# Designing a minibinder against a DUF2226 protein

The target was a DUF2226 domain-containing protein from Methanobacteriales. Its binding site was mostly helical, running from a hydrophobic patch, past a proline-containing loop, to a stretch rich in charged side chains.

Target sequence: MKKYGLKDIQEEEVDKVLDTYKGGTVSSGDLEKIELTLMNRIKQSVMAVPKIKGTEVMVFLENTRELGGKIKIISEYEGKGLFSRIMGESKVIENLKFQVLDIVEMEIRKSFREYPQIVENFDINIEIVH

The starting design was a 91-residue minibinder that laid two helices across this site.

Starting sequence: MSDDERRRDLREAERYFESLVEFYQVRIEELRREIKVAKEIRRRNPDRDVDADLAYFEKKKDEFEERYDKVLKDLRRVRRKLRRLEDDEDD

Predicted starting complex, target first:
Amino acid sequence: MKKYGLKDIQEEEVDKVLDTYKGGTVSSGDLEKIELTLMNRIKQSVMAVPKIKGTEVMVFLENTRELGGKIKIISEYEGKGLFSRIMGESKVIENLKFQVLDIVEMEIRKSFREYPQIVENFDINIEIVH
Amino acid sequence: MSDDERRRDLREAERYFESLVEFYQVRIEELRREIKVAKEIRRRNPDRDVDADLAYFEKKKDEFEERYDKVLKDLRRVRRKLRRLEDDEDD
């Protein structure tokens, strides 16, 4: 499948909205597109973290005074062989949570170049399962 | 059989830390690019306030560099333990 599909064009249109966002509310039509775009970007980036084999990302935008909301991430960890005497489970899970949180914050700030402080409007919850 | 299990665990830890080293290297390079972009925006468009964003990316780069150093130390420790195991088996 070539990269010139309709989804690629829609993402460019959403990028214009995100690149120009400076606070306030967005249209209800843009809200759903922003949710999907953020979900896809975050999922793609989290899947690059070593030993994550699956990720579900849920974005629940709120659009009252400013754009914000809740982001829930459930990542499946491939823990086989790492929960040894050498590497404790809590150390691995703590590292994964830090990595995922950093990725989410970076993706939000990169997406909202004119208003990166928007990251403070998100309640980010990360769950590592195995 | 205990030495074989320990060797397998150490090699798995080595592979994990090696993947973390690569992950942090990629992230540090990405942050360098974001810092460069923010500085160029500030230079070209002085009306834009990018100082908060620049400070954030610089802080994150420092955090990732600290984690990178810790992972390197852990990787060296695992590699030393693997070398000790190999030396003991040659005897």

All structures and outcomes here were computational predictions, not measurements. Each mutant was compared with the reference, the best design up to that point, and its substitutions were carried forward only where stated.

## The charged stretch and its neighbours

With R6E+E34D+D53N, the target was predicted to be held about equally tightly. Binder positions 34 and 53 lost their salt bridges to target R113 and R109, respectively, but N53 hydrogen-bonded to the backbone of R113, perhaps compensating. Position 6 had no lasting contact in either form.

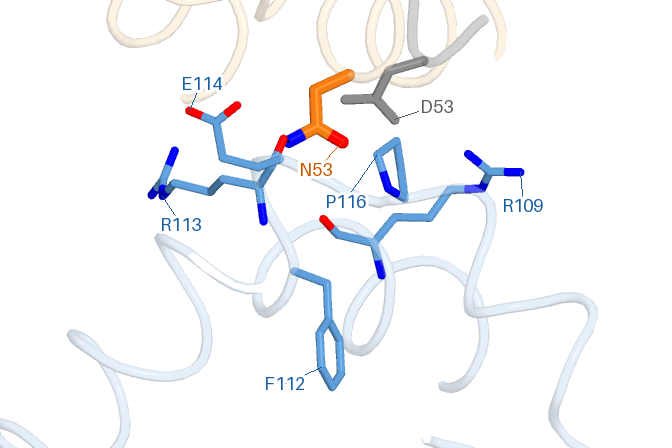
D53N near target R109, R113 and P116, with the old side chain gray, the new one orange and target residues blue. In every panel, a dashed line is a polar contact in that particular model; some don't hold up in repeat predictions, and the text doesn't count them.

Applied to the reference, R6D+R67L was roughly neutral for predicted binding. Binder L67 still lay against target F98 but could not pair with D102 as the arginine had. Binder D6 gained a salt bridge to target R85, while bridges to target K110 and E114 disappeared.

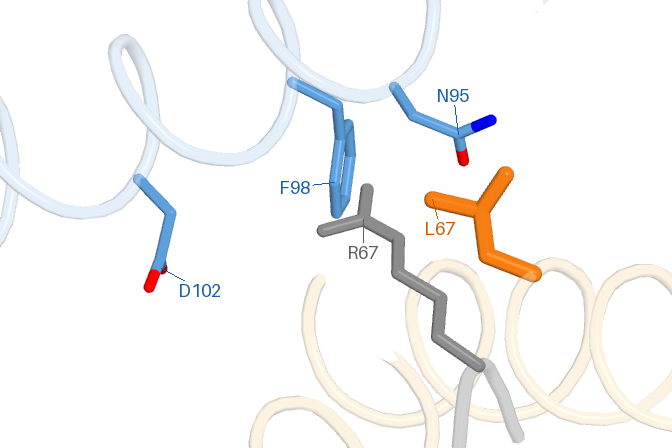
R67L beside target N95, F98 and D102.

Y24L was probably a neutral change. The tyrosine had only grazed target Q99, whereas leucine rested on target F98. Losses elsewhere, including the bridge from binder E30 to target K110, may have offset that packing.

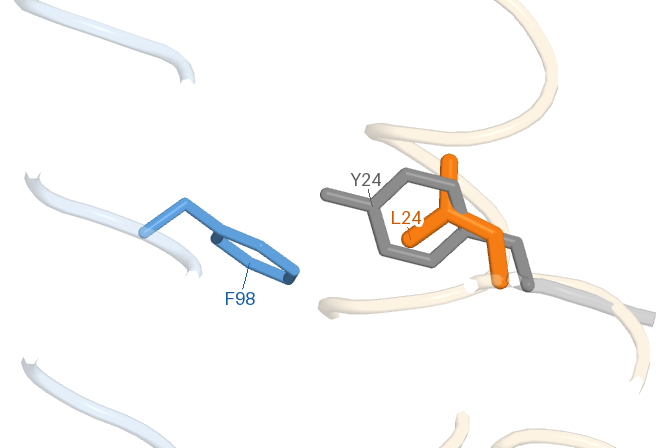
Y24L beside target F98, with the old binder laid onto the new pose.

## The contact face of the first helix

The binder bearing F23L+L31I+R48H was predicted to engage the target less tightly than the reference did. Binder F23 had covered target V49, P50, Q99 and I103, while L31 had met target M106 and R48 had paired with target E114. The mutant could not be placed reliably, so its contacts offered no explanation.

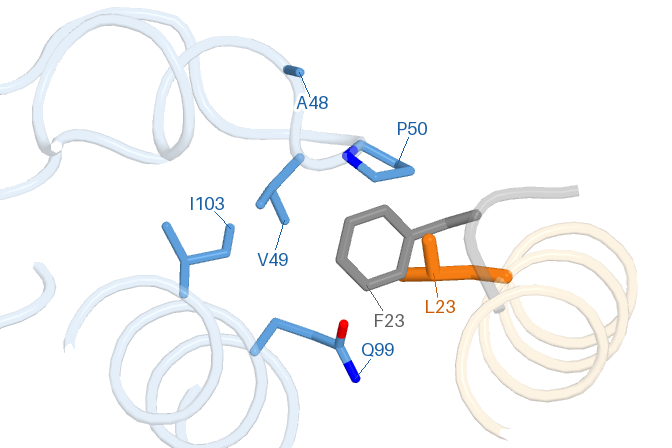
F23L among target A48, V49, P50, Q99 and I103.

In a word, the prediction for E34V+D74N was worse. Valine could not reproduce the salt bridge from binder E34 to target R113, and binder D74 had no steady partner to lose. With two changes and an uncertain pose, the cause remained open.

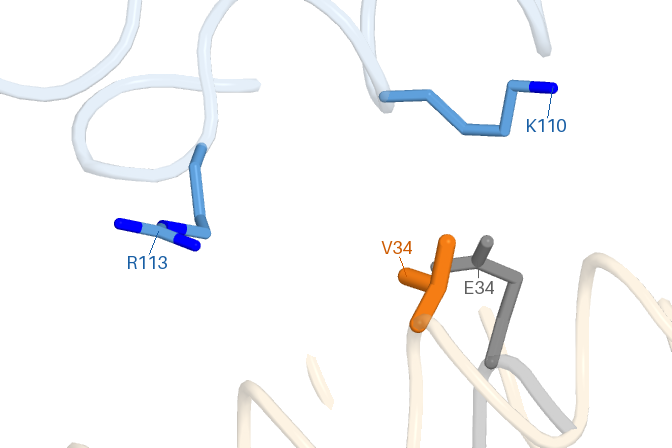
E34V near target K110 and R113.

With L20K+E30T+R48K, the target was expected to be held far more weakly. The binder gained a charge where L20 had lain on target P50 and lost the acid that paired with target K110. Either could have hurt, but no dependable pose emerged.

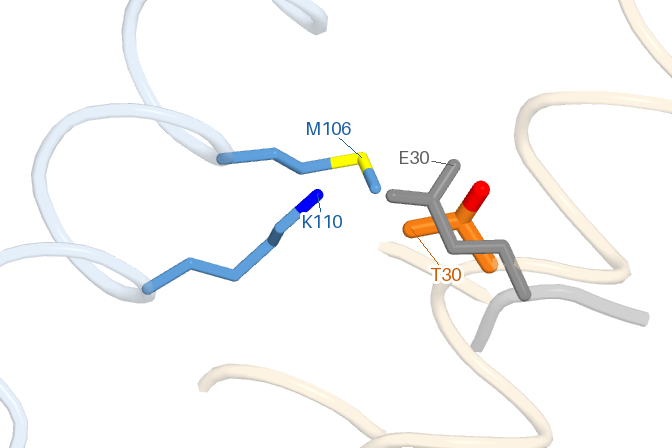
E30T near target M106 and K110, with the mutant laid onto the earlier design's pose.

Applied to the reference, L10F+F23W strongly favored predicted binding, and this mutant became the new reference. Binder F10 settled against target I86, which leucine had scarcely reached. Binder W23 kept the phenylalanine's partners, target V49, P50, Q99 and I103, and extended to A48. Both larger side chains plausibly buried more nonpolar surface, although this mutant did not separate their contributions.

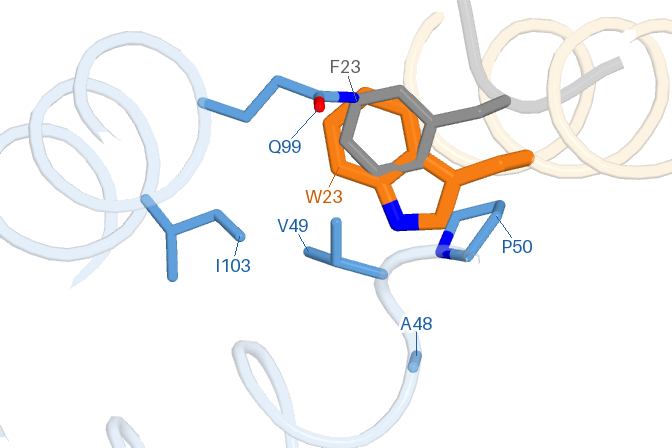
F23W among target A48, V49, P50, Q99 and I103.

Y24H probably left binding unchanged in the model. The tyrosine's faint touch on target Q99 vanished, and histidine found no stable partner. Together with Y24L, this suggested that binder position 24 contributed little.

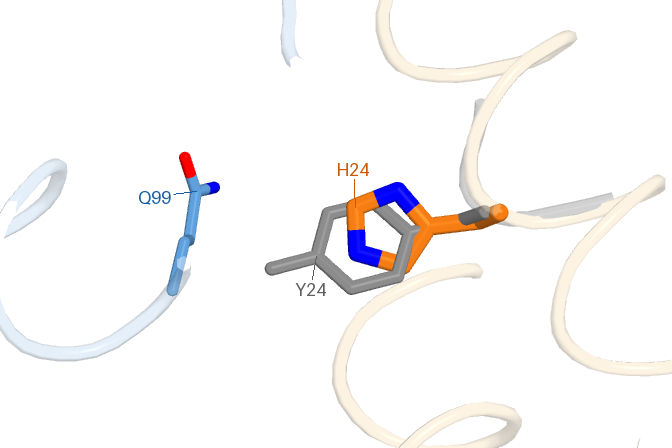
Y24H beside target Q99.

## Side chains along both helices

The binder bearing E12A+R67S was predicted to engage the target less tightly than the reference did. Binder A12 still touched target F83 but gave up the glutamate's contact with L82 and salt bridge to K51. Binder S67 lost the bridge to target D102, so either missing charge pair might have mattered.

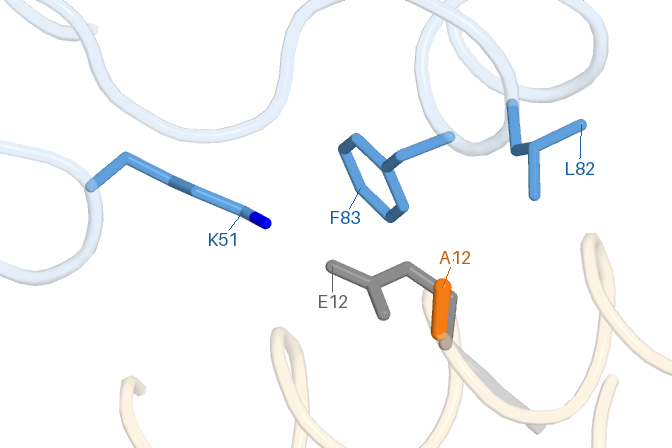
E12A near target K51, L82 and F83.

The computed verdict on E30Y, in a word, was worse. Tyrosine made no steady contact in place of the salt bridge to target K110. The binder shifted, and new bridges to target E105 and K91 apparently did not repay the packing lost at M106, K110 and E114.

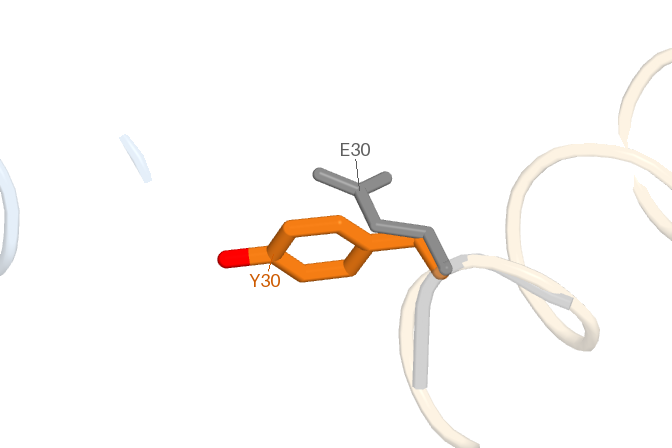
E30Y, with the old binder laid onto the new pose.

With F17L+L31I+R67N, the modelled grip on the target stayed about the same. Binder L17 drew back from target M87, I31 preserved the contact with target M106, and N67 lost the bridge to target D102. New packing by binder A13 on M87 and binder F57 on M106 may have made up the difference.

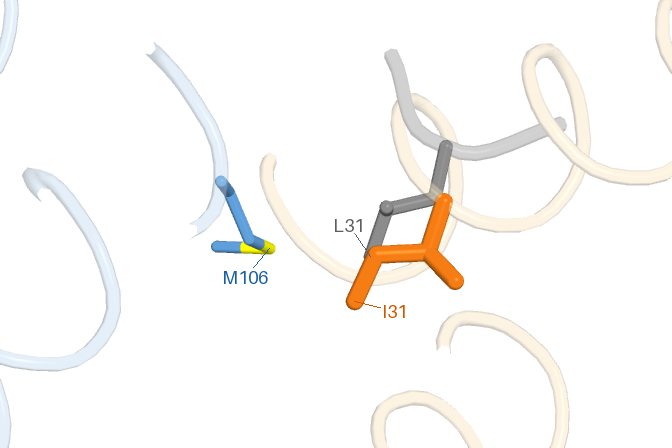
L31I beside target M106.

Applied to the reference, D53R+F57A strongly disfavored predicted binding. In the reference, binder D53 had paired with target R113, and F57 had leaned on target R109 and K110. Neither replacement held a contact, and the binder shifted away from target P50. Adding a positive charge near basic residues while removing an aromatic ring was a likely cause.

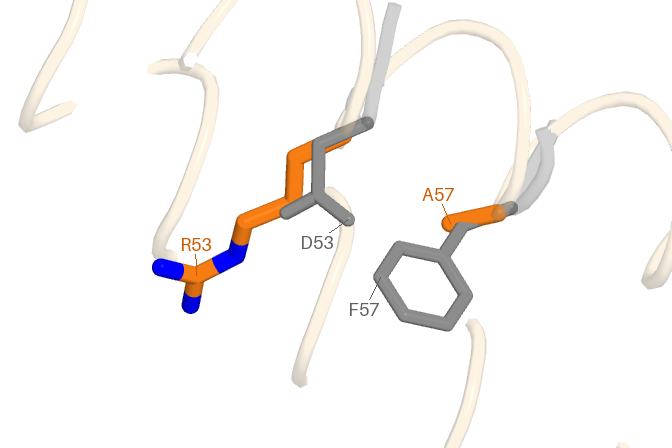
D53R+F57A, with the old binder laid onto the new pose.

## The proline loop and the adjacent target helix

W23L+A52W+Y56D was computed to be a poorer binder. Binder L23 merely brushed target Q99, giving up the tryptophan's broad footprint. Binder W52 reached target P116, Q117, V119 and E120, and D56 paired with target R109, but the pose moved and binder Y16, S19 and L20 all left target P50. The new contacts seemed a poor exchange for those at the loop.

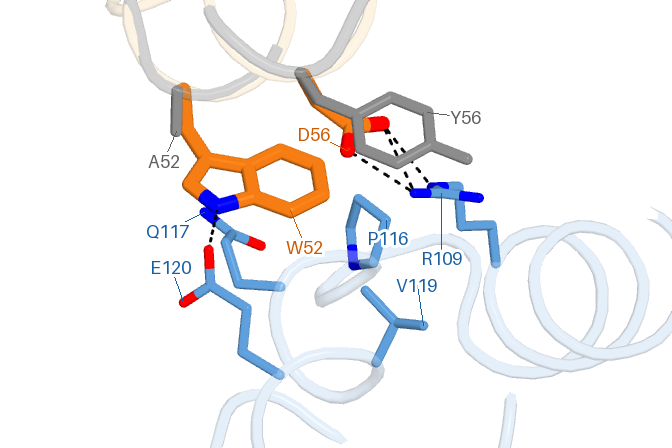
A52W+Y56D near target R109, P116, Q117, V119 and E120, with the old binder laid onto the new pose.

The binder bearing L20R was predicted to engage the target far less tightly than the reference did. Leucine had packed against target P50, whereas arginine only skimmed target Q99. The nonpolar proline ring apparently needed a hydrophobic partner, a reading that also fitted the earlier mutant containing L20K.

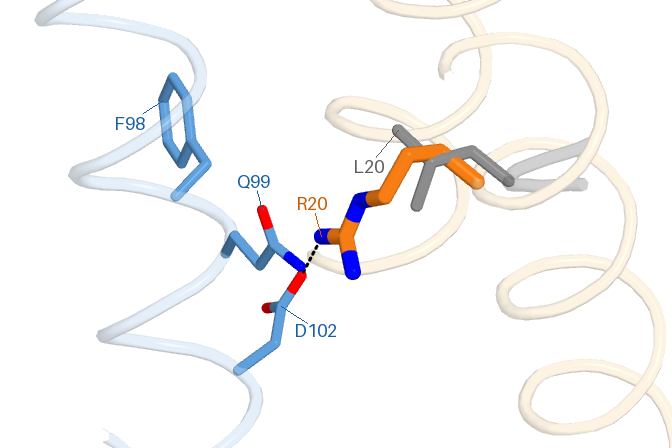
L20R near target F98, Q99 and D102, with the old binder laid onto the new pose.

For R67N alone, the one-word prediction was worse. The short, neutral asparagine lost the salt bridge to target D102, and binder F57 came off target R109. The bridge therefore seemed useful, and accompanying substitutions may have masked its loss in the neutral mutants containing R67L or R67N.

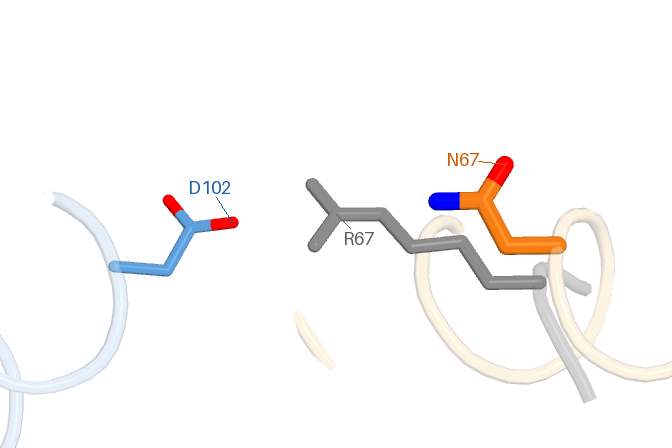
R67N beside target D102.

With E30V, the target was expected to be held far more weakly. The bridge to target K110 went, along with contacts from binder S19, F64 and R67 to target P50, M106 and D102, respectively. Earlier mutants that retained E30 had lost its bridge without penalty, so the damage probably involved this wider loosening.

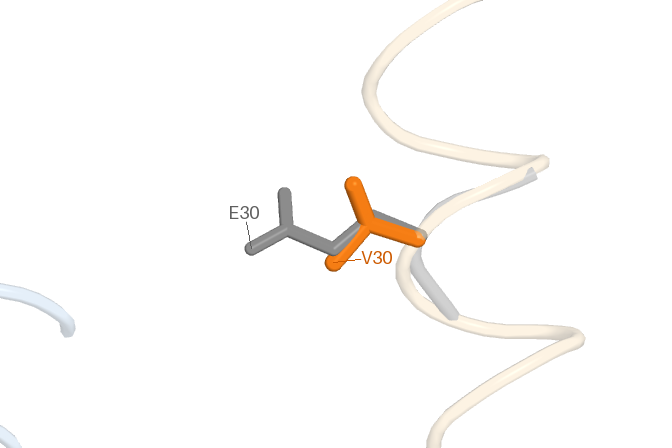
E30V, with the old binder laid onto the new pose.

Applied to the reference, R6N+W23F strongly disfavored modelled binding. Binder F23 retained target Q99 and I103 but let go of A48, V49 and P50, while binder N6 hardly reached target R85. Because F10 remained and position 6 had varied in neutral mutants, the result pointed to the tryptophan without strictly isolating it.

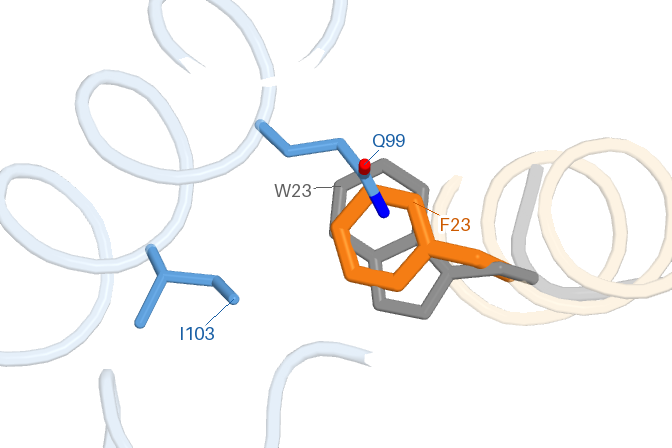
W23F beside target Q99 and I103, with the old binder laid onto the new pose.

## The two ends of the site

A13V was predicted to be a better binder and became the reference. Alanine had touched target F83 and I86, and valine kept both while adding M87. Its two extra carbons probably filled this hydrophobic patch more completely.

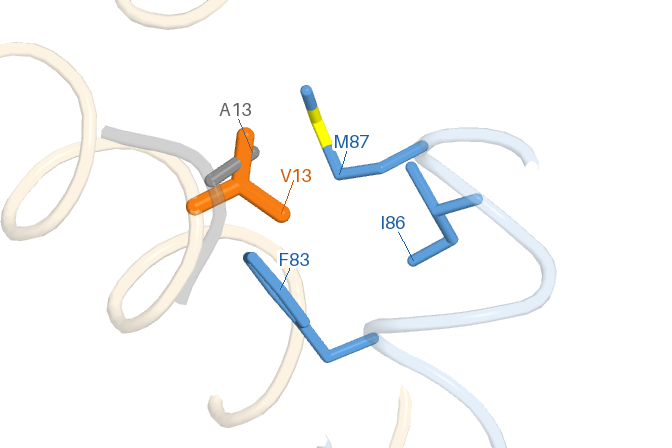
A13V among target F83, I86 and M87.

The binder bearing R6L+N45R+D53Q was predicted to engage the target more tightly than the reference did, and replaced it. In the binder's loop, N45 had lacked a steady partner, whereas R45 formed a salt bridge with target E114 and a hydrogen bond to its backbone, despite lying near the positive target K22. Binder Q53 traded a salt bridge with target R109 for hydrogen bonds to its side chain and backbone, and packed against R109 and P116. Binder R44 took over from R48 in pairing with E114, and position 6 stayed out of contact. The reworked polar network plausibly explained the gain, though no single substitution could be credited.

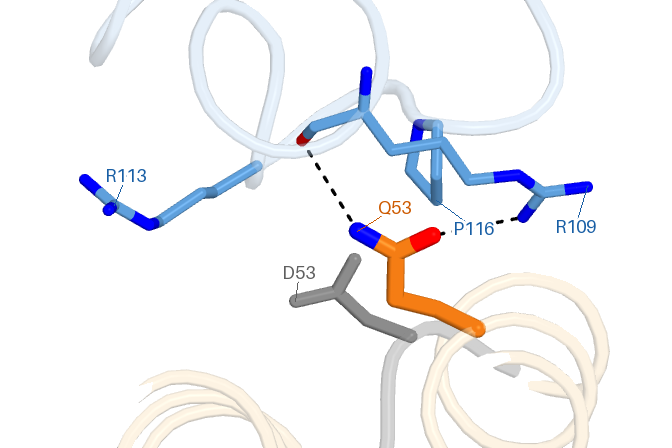
D53Q near target R109, R113 and P116.

## The interface as a whole

The best design carried R6L+L10F+A13V+F23W+N45R+D53Q and was predicted to bind far better than the starting design, with a confidently modelled interface.

Final sequence: MSDDELRRDFREVERYFESLVEWYQVRIEELRREIKVAKEIRRRRPDRDVDAQLAYFEKKKDEFEERYDKVLKDLRRVRRKLRRLEDDEDD

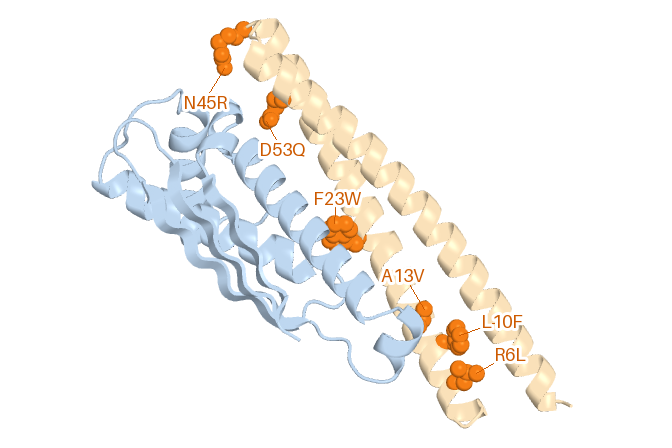
The final complex, with the target pale blue, the binder pale orange and side chains that differ from the start shown as orange spheres.

The predictions favored a hydrophobic face on the binder's first helix. At its centre, tryptophan at 23 spanned the target's A48 to P50 segment and reached Q99 and I103, while leucine at 20 covered target P50. Valine at 13, flanked by aromatic F10 and Y16, suited the target patch of F83, I86 and M87. Binder positions 6 and 24 appeared tolerant.

Along the charged stretch, the predictions favored glutamate at binder position 30 facing target K110 and arginine at 67 facing target D102. Arginine at 45 and glutamine at 53, tested only together and with R6L, suited target E114 and R109. The changes to avoid were a positive charge at 20, a smaller side chain at 23, valine or tyrosine at 30, and arginine at 53 combined with loss of the ring at 57. Contacts gained elsewhere did not rescue predicted binding in mutants that slid off target P50.